The target was an RNA polymerase sigma-70 region 4 domain-containing protein.

Target sequence: MDGKRKINEIKWLLNKRLYTRSRAETGNPELIIDNIDIERAIKDADLTTEERETLRVHYDIVGGDSVKGGPLASQFETSRIVGLSQQTVSYRLKSAHRKIADVYFREEVGV

Starting antibody Fv, numbered sequentially along each chain: VH: QVQLVQSGAEVAKPGTSVKLSCKASGYTFTDYFIQWVKQRPGQGLEWIGTIYPEIGATGYAQKFQGKATLTADKSSKTVYMHLSSLASEDSAVYYCARGTKYSYAGMDYWGQGTSVTVSS VL: DIVMTQSHLSMSTSLGDPVSITCKASQDIGFLVAWYQQKPGQSPRRLIYSASTRVIGVPDRFTGSGAGTDFTFTISSVQAEDLAVYYCQQYYSSDKTFGGGTKLEIK

Predicted complex (target, then binder):
Amino acid sequence: MDGKRKINEIKWLLNKRLYTRSRAETGNPELIIDNIDIERAIKDADLTTEERETLRVHYDIVGGDSVKGGPLASQFETSRIVGLSQQTVSYRLKSAHRKIADVYFREEVGV
Amino acid sequence: QVQLVQSGAEVAKPGTSVKLSCKASGYTFTDYFIQWVKQRPGQGLEWIGTIYPEIGATGYAQKFQGKATLTADKSSKTVYMHLSSLASEDSAVYYCARGTKYSYAGMDYWGQGTSVTVSS
Amino acid sequence: DIVMTQSHLSMSTSLGDPVSITCKASQDIGFLVAWYQQKPGQSPRRLIYSASTRVIGVPDRFTGSGAGTDFTFTISSVQAEDLAVYYCQQYYSSDKTFGGGTKLEIK
Repeated sequence: MDGKRKINEIKWLLNKRLYTRSRAETGNPELIIDNIDIERAIKDADLTTEERETLRVHYDIVGGDSVKGGPLASQFETSRIVGLSQQTVSYRLKSAHRKIADVYFREEVGV
Repeated sequence: QVQLVQSGAEVAKPGTSVKLSCKASGYTFTDYFIQWVKQRPGQGLEWIGTIYPEIGATGYAQKFQGKATLTADKSSKTVYMHLSSLASEDSAVYYCARGTKYSYAGMDYWGQGTSVTVSS
Repeated sequence: DIVMTQSHLSMSTSLGDPVSITCKASQDIGFLVAWYQQKPGQSPRRLIYSASTRVIGVPDRFTGSGAGTDFTFTISSVQAEDLAVYYCQQYYSSDKTFGGGTKLEIK
């Protein structure tokens, strides 16, 4: 249950980050700094090349799980663009989300 | 270990400015956001803004835009907050805090606070 | 921008009893809420983030719940060291607003 909530927060940030990137291209500094933390988590998440491309297409091109028609429609459109089955796209997104969440919610114990 | 040491108490006249400092130690300074919080006597917490020292990126609460300015000096591992056009409502304790490495929403390590008193 | 409302300025409870502190956001903010504890004369301490995720080292008696606009912070069995002011904070918008705080007192 706690892991599912963390995954949902990552999805929320990724969807908002795509819209925030469009807004950041128009020069809103608050939106730029709001993306630094999730961008660092993506960078450090040890995603495969395939996971990175699927993630980029899903969120940057298709517009993520909050597009019209819901998650099935968005994953279908992603699968069409990357040339893979919808099941493979779903698996890759699930893996990418988990890896990003593992980094994003990582806490350091004071030493 | 992780430590944030803030500058000493300030007494200032209305209409002047003050520059507060927050010196970090015990971690890689450029990897973490530093955030600032205001607390007036006997009152609650107000979030002021954040800075990411690696690139100097900042974000502010709307009510503090134009009031507070955050800067960072990587060589001294110090963040500064400049408060301009001081008024009586600026009298408060100001905290700096460090978040986690990947999420600036957390404020896990806090400075001791700096008291600012604006006397009329 | 986003107002975080803690409807009770203070709450009284007995040692060992449960207590719940509420926080309402002025708009849907998903799960992007943190809870802080501030004991007298001390700097604040984060206990909960992402609505329900406990910070490492925070006792299990502290829990958080909620999504959207309605959030709850619960202490399952209040102990003497839990007497403090508790704040919620949204970090969805650029303003990162705190609630007004709820002081926990013991009868």

All structures and binding outcomes described here came from computational prediction, not from measurement.

## Design 1: heavy-chain Y52T

Heavy-chain Y52T, in CDR-H2, was predicted to impair binding relative to the starting design. The tyrosine had rested against target I36 and R40 and hydrogen-bonded to R40. Threonine kept that bond and touched target I33 and I36, while heavy-chain E54 gained a salt bridge to R40. However, the packing against R40 was gone, which suggested that a broad ring suited this surface better than a short side chain. The starting design was retained.

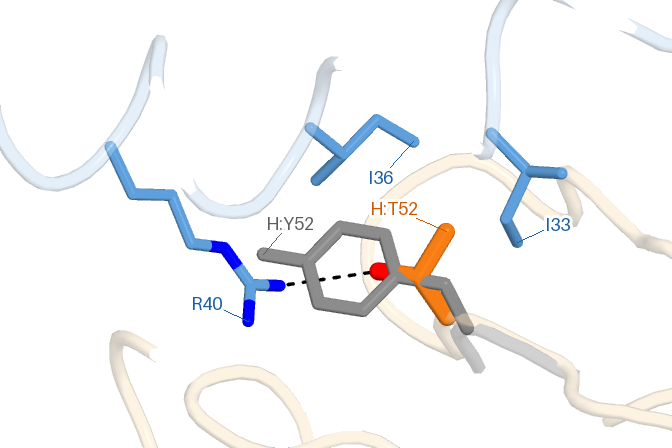
Heavy-chain Y52T near target I33, I36 and R40, with the old side chain in gray, the new one in orange and target residues in blue. Only one of the repeated predictions is pictured each time, with dashes for its possible hydrogen bonds; some don't hold up in repeat predictions, and the text doesn't count them.

## Design 2: light-chain L32M

Light-chain L32M, in CDR-L1, was predicted to improve binding. Leucine had lain against target E9, whereas methionine reached target W12. A flexible, sulfur-containing side chain often settles well against an aromatic ring, and this better match may explain the gain. The variant became the best design so far.

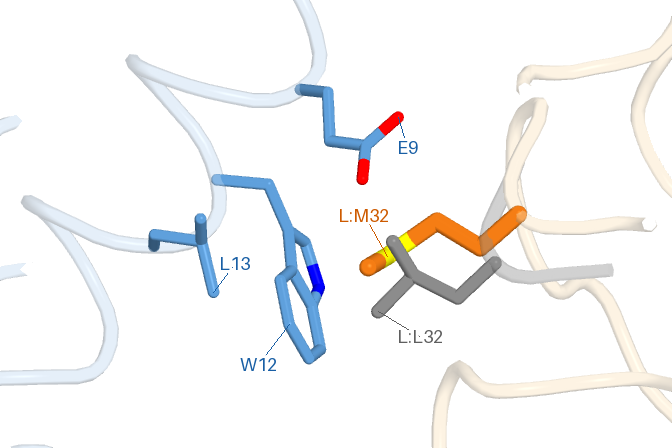
Light-chain L32M with target E9, W12 and L13.

## Design 3: heavy-chain Y102W

With heavy-chain Y102W, in CDR-H3, predicted affinity fell sharply. The tyrosine had nestled among target R40, A41, V103 and Y104, with its hydroxyl bonded to D44. The tryptophan variant could not be placed reliably on the target, so its contacts could not be interpreted. Plausibly the larger ring system did not fit, and it also lacked the hydroxyl. Tyrosine stayed.

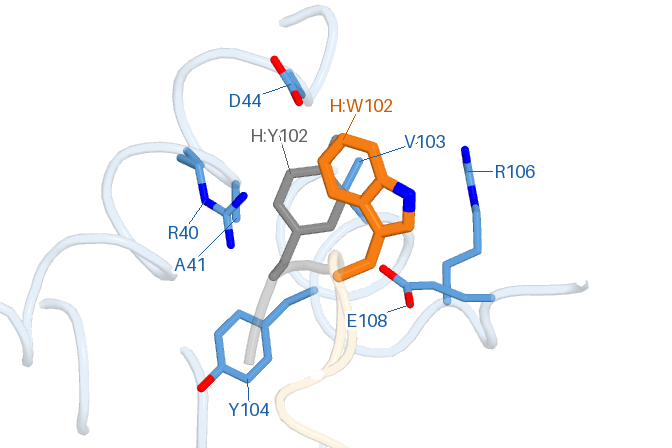
Heavy-chain Y102W with target R40, A41, D44, V103, Y104, R106 and E108.

## Design 4: heavy-chain I51F

Heavy-chain I51F, in CDR-H2, was predicted to diminish binding. Isoleucine had made no consistent contact with the target, and phenylalanine only grazed target I33. The contacts did not explain the loss, though this position usually faces into the antibody, where extra bulk could disturb the loop. The substitution was dropped.

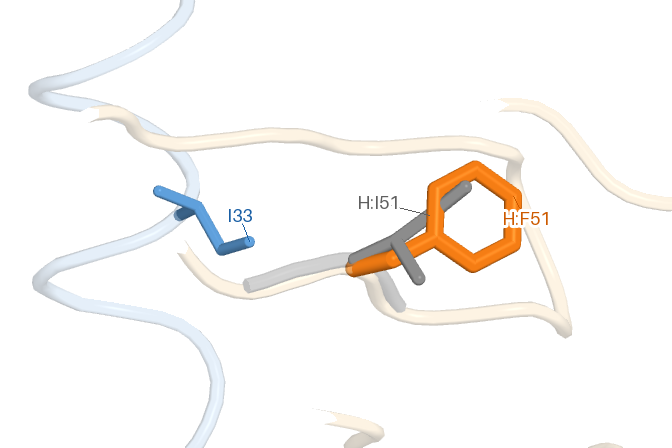
Heavy-chain I51F beside target I33.

## Design 5: light-chain Y92R

Predicted affinity rose with light-chain Y92R, in CDR-L3. Tyrosine had both leaned on and hydrogen-bonded to target W12. Arginine still lay against W12 and added a salt bridge to target E9, so it seemed to suit an aromatic ring with an acid next to it.

Elsewhere, heavy-chain Y104 gained hydrogen bonds to the backbone of target E107 and E108, and light-chain M32 met target F105, while light-chain S52 lost its bond to target R5. The benefit may therefore have been partly indirect. Light-chain L32M + Y92R became the best design so far.

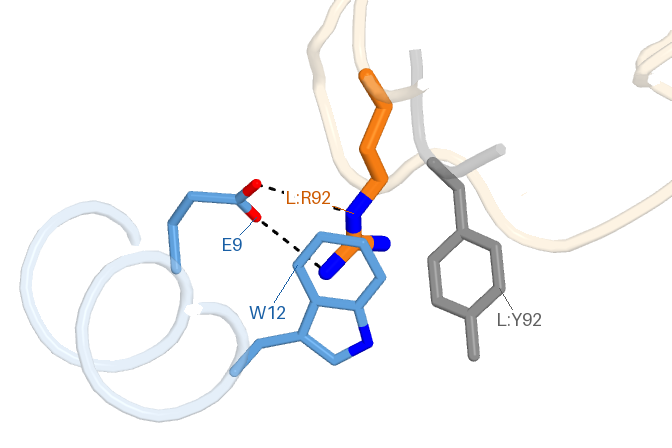
Light-chain Y92R with target E9 and W12.

## Design 6: heavy-chain G106Q

Heavy-chain G106Q, in CDR-H3, was predicted to impair binding. Neither residue made a lasting target contact, but the neighbors rearranged. Heavy-chain S103 lost its hydrogen bonds to target D37, heavy-chain Y102 shifted from D37 toward D44, and heavy-chain Y104 picked up target I33 and D37. Glycine probably allowed a loop shape that glutamine could not easily adopt, and it was kept.

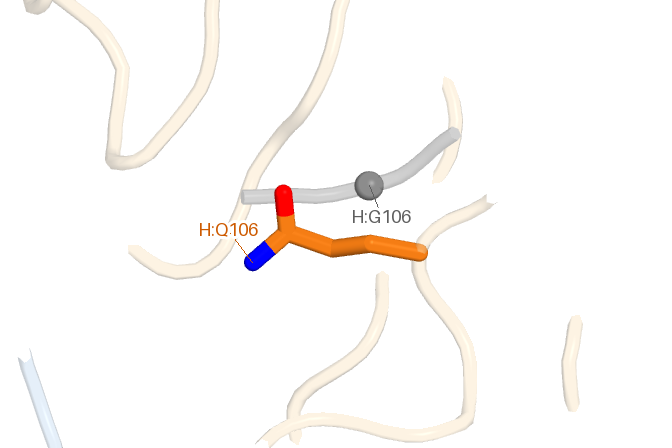
Heavy-chain G106Q, with no target residue close enough to be drawn.

## Design 7: heavy-chain Y32H

Predicted affinity fell with heavy-chain Y32H, in CDR-H1. The tyrosine had hydrogen-bonded to target E107, whereas histidine merely brushed target R40 and E108. Heavy-chain D108 also came close to the like-charged target E108. The shorter ring was apparently less able to hold the target's acidic C-terminal tail, and the substitution was not carried forward.

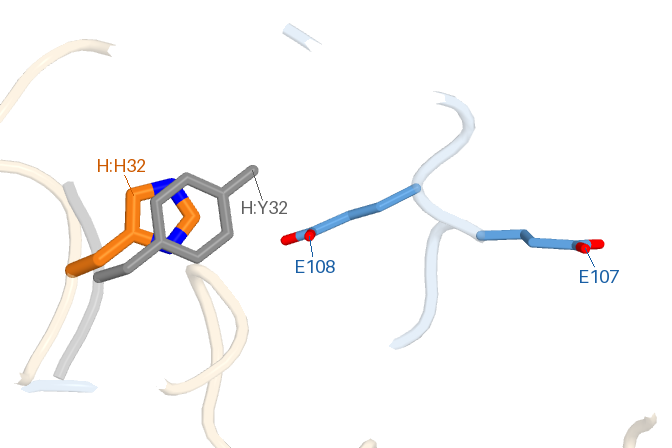
Heavy-chain Y32H with target E107 and E108.

## Design 8: heavy-chain Y104R

Heavy-chain Y104R, in CDR-H3, was predicted to diminish binding. The tyrosine had lain along target Y104, F105, E107 and E108, hydrogen-bonding to the backbone of that stretch. Arginine went instead to target D37 and formed a salt bridge, while heavy-chain S103 lost its bonds to the same aspartate. The new ion pair seemed a poor exchange for the contacts given up, and tyrosine remained.

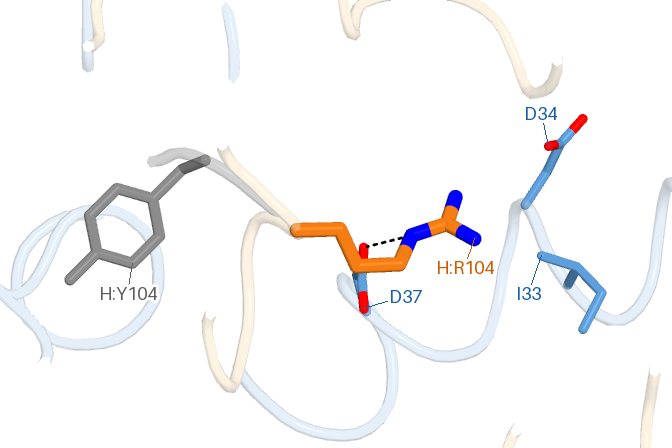
Heavy-chain Y104R with target I33, D34 and D37, the old binder laid onto the new pose.

## Design 9: heavy-chain Y102I

Heavy-chain Y102I was predicted to impair binding severely. In the best design so far, the tyrosine touched target D37, R40, A41, V103 and Y104 and hydrogen-bonded to D44. Isoleucine reached only R40 and Y104. A new salt bridge from light-chain R46 to target E108 did not compensate. Hydrophobicity alone appeared insufficient for this site, and the substitution was set aside.

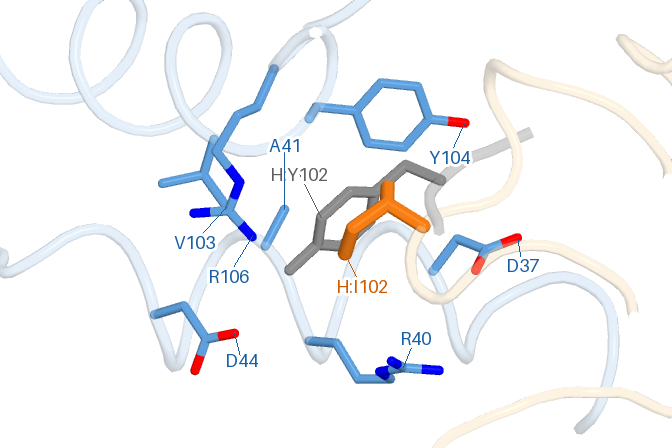
Heavy-chain Y102I with target D37, R40, A41, D44, V103, Y104 and R106.

## Design 10: light-chain I56M

Light-chain I56M, in CDR-L2, left predicted affinity essentially unchanged. Isoleucine had only skimmed target V109, and methionine found no regular partner. Heavy-chain R98 gained a salt bridge to target E108, but heavy-chain D108 also approached that acid, and heavy-chain Y104 lost its bonds to the backbone of target E107 and E108. These shifts may have offset one another. The best design so far kept its isoleucine.

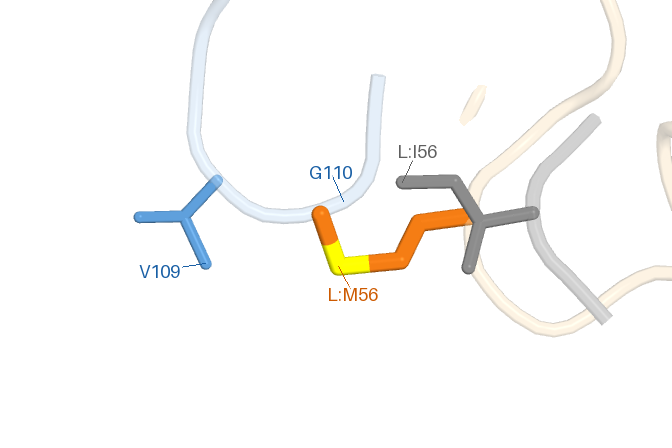
Light-chain I56M near target V109 and G110.

## Design 11: light-chain Y49R

The framework substitution light-chain Y49R lowered predicted affinity. Tyrosine had hydrogen-bonded to the backbone of target E108, and arginine formed a salt bridge with target E107 instead. Meanwhile, heavy-chain Y104 lost its bonds to the backbone of both glutamates, and light-chain M32 lost target F105. Despite the complementary charge, arginine seemed to hold the tail in a less favorable arrangement, and it was not kept.

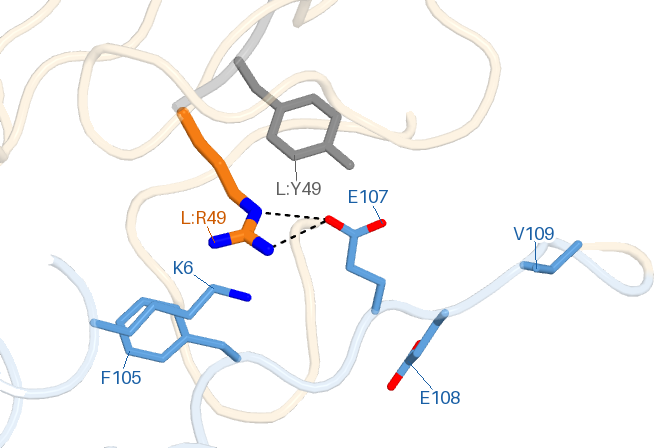
Light-chain Y49R with target K6, F105, E107, E108 and V109.

## Design 12: heavy-chain Y102K

Predicted affinity fell steeply with heavy-chain Y102K. Lysine replaced the hydrogen bond to target D44 with a salt bridge, but gave up all of the ring's packing. Heavy-chain S103 and Y104 also lost hydrogen bonds, and heavy-chain K101 came near the like-charged target R40. Satisfying D44 without filling the space beside it was apparently not enough, so tyrosine was retained.

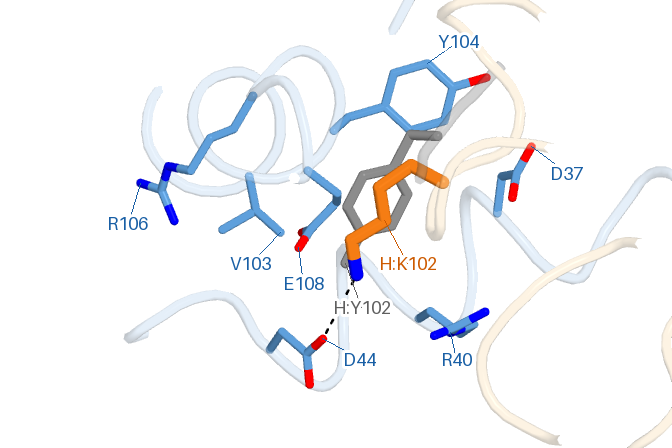
Heavy-chain Y102K with target D37, R40, D44, V103, Y104, R106 and E108.

## Design 13: heavy-chain Y102H

Heavy-chain Y102H was predicted to diminish binding, though less than tryptophan, isoleucine or lysine had. Histidine stayed in the tyrosine's site but made only glancing contact with target D37, R40, D44, V103, Y104 and R106, and the hydrogen bond to D44 was lost. A small, flat ring perhaps preserved part of the fit while falling short of the tyrosine's reach. The best design so far was unchanged.

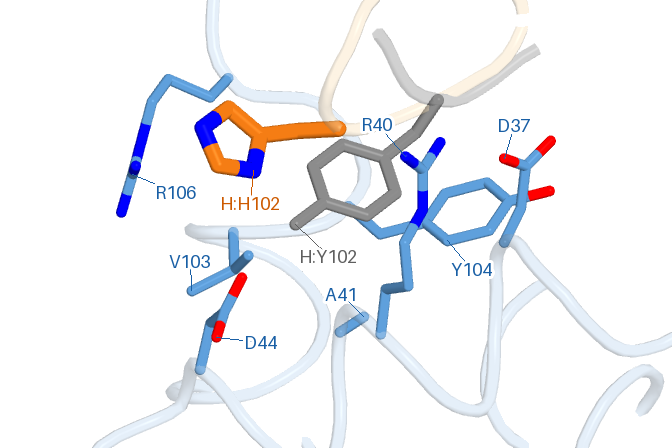
Heavy-chain Y102H with target D37, R40, A41, D44, V103, Y104 and R106.

## Design 14: heavy-chain Y104D

Heavy-chain Y104D was predicted to impair binding greatly. The tyrosine's contacts along the target's C-terminal stretch vanished, and aspartate sat close to target D37. Heavy-chain S103 left D37 and bonded to the backbone of target Y104. Charge repulsion, added to the loss of the tyrosine, could explain why this design fared worse than the arginine variant. It was discarded.

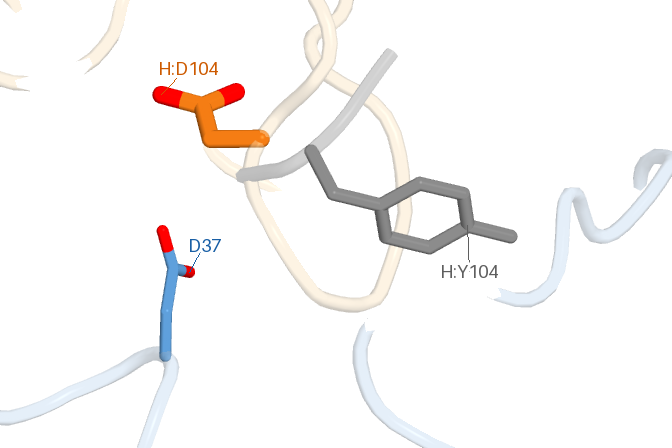
Heavy-chain Y104D near target D37, the old binder laid onto the new pose.

## Design 15: heavy-chain Y104F

With heavy-chain Y104F, predicted affinity fell. Phenylalanine lacks only the hydroxyl, yet it lost both the hydrogen bonds and the packing along the target's C-terminal stretch, and made just faint contact with target D37. Heavy-chain S103 again let go of D37. The hydroxyl thus seemed to anchor the ring and help position the loop, a role that neither arginine nor aspartate had filled. Tyrosine stayed in place.

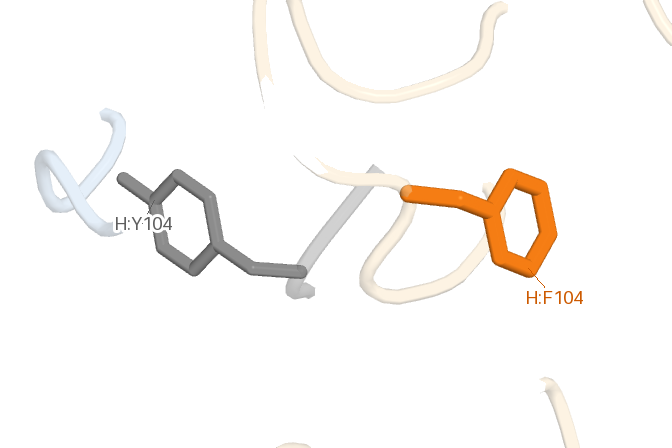
Heavy-chain Y104F, the old binder laid onto the new pose, with no target residue close enough to be drawn.

## Design 16: heavy-chain S103H

Heavy-chain S103H, in CDR-H3, was predicted to diminish binding. Serine had hydrogen-bonded to target D37 through both its backbone and its side chain. Histidine simply rested against D37, and neighboring heavy-chain Y104 lost its bond to the backbone of target E108. A small hydroxyl side chain probably let the loop approach the carboxylate more closely, and serine was kept.

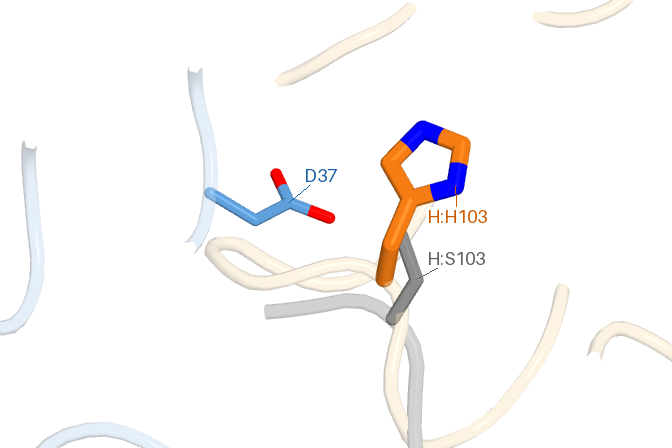
Heavy-chain S103H beside target D37.

## Design 17: heavy-chain D108K

Heavy-chain D108K, at the base of CDR-H3, was predicted to boost binding. Aspartate had made no stable target contact and, in several earlier variants, had come close to target E108. Lysine hydrogen-bonded to the backbone of target E108 and V111. Heavy-chain R98 gained a salt bridge to target E108 and heavy-chain Y109 met V111, although heavy-chain Y104 lost its bond to the backbone of target E107. Reversing the charge likely made this region more accommodating to the acidic tail, and the substitution was carried forward.

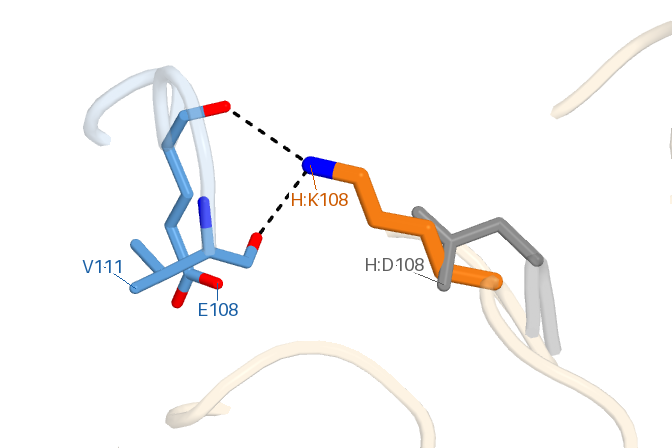
Heavy-chain D108K with target E108 and V111.

## What the predictions favored

The best design overall combined light-chain L32M + Y92R with heavy-chain D108K. It had a confidently modelled interface and was predicted to bind far better than the starting design.

Final sequence: VH: QVQLVQSGAEVAKPGTSVKLSCKASGYTFTDYFIQWVKQRPGQGLEWIGTIYPEIGATGYAQKFQGKATLTADKSSKTVYMHLSSLASEDSAVYYCARGTKYSYAGMKYWGQGTSVTVSS VL: DIVMTQSHLSMSTSLGDPVSITCKASQDIGFMVAWYQQKPGQSPRRLIYSASTRVIGVPDRFTGSGAGTDFTFTISSVQAEDLAVYYCQQYRSSDKTFGGGTKLEIK

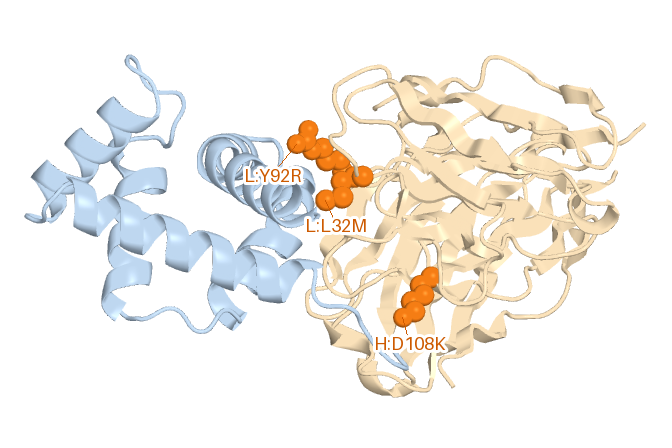
The whole final complex, with the target in pale blue, the binder in pale orange and the side chains that differ from the start as orange spheres.

At the center of the interface, the predictions favored a tyrosine, serine, tyrosine motif in CDR-H3. Heavy-chain Y102 filled the site lined by target D37, R40, A41, V103 and Y104 while bonding to D44. Heavy-chain S103 offered a small hydrogen-bond donor to target D37, and heavy-chain Y104 used its ring and hydroxyl to hold the start of the target's tail. Nearby, glycine was preferred at heavy-chain 106, isoleucine at heavy-chain 51, and tyrosine at heavy-chain 52 against target I36 and R40.

Around that center, the predictions favored positive charge at heavy-chain 108, facing the acidic tail, with hydrogen-bonding tyrosines kept at heavy-chain 32 and light-chain 49. The target's N-terminal helix suited arginine at light-chain 92, against E9 and W12, and a flexible methionine at light-chain 32, which ended up against target E9 and F105.

The predictions disfavored acidic side chains near target D37 or the tail, added bulk at heavy-chain 51, 102, 103 or 106, and exchanging a well-seated tyrosine for a salt bridge. Positive charge was predicted to help where it preserved existing packing or replaced an unengaged acid.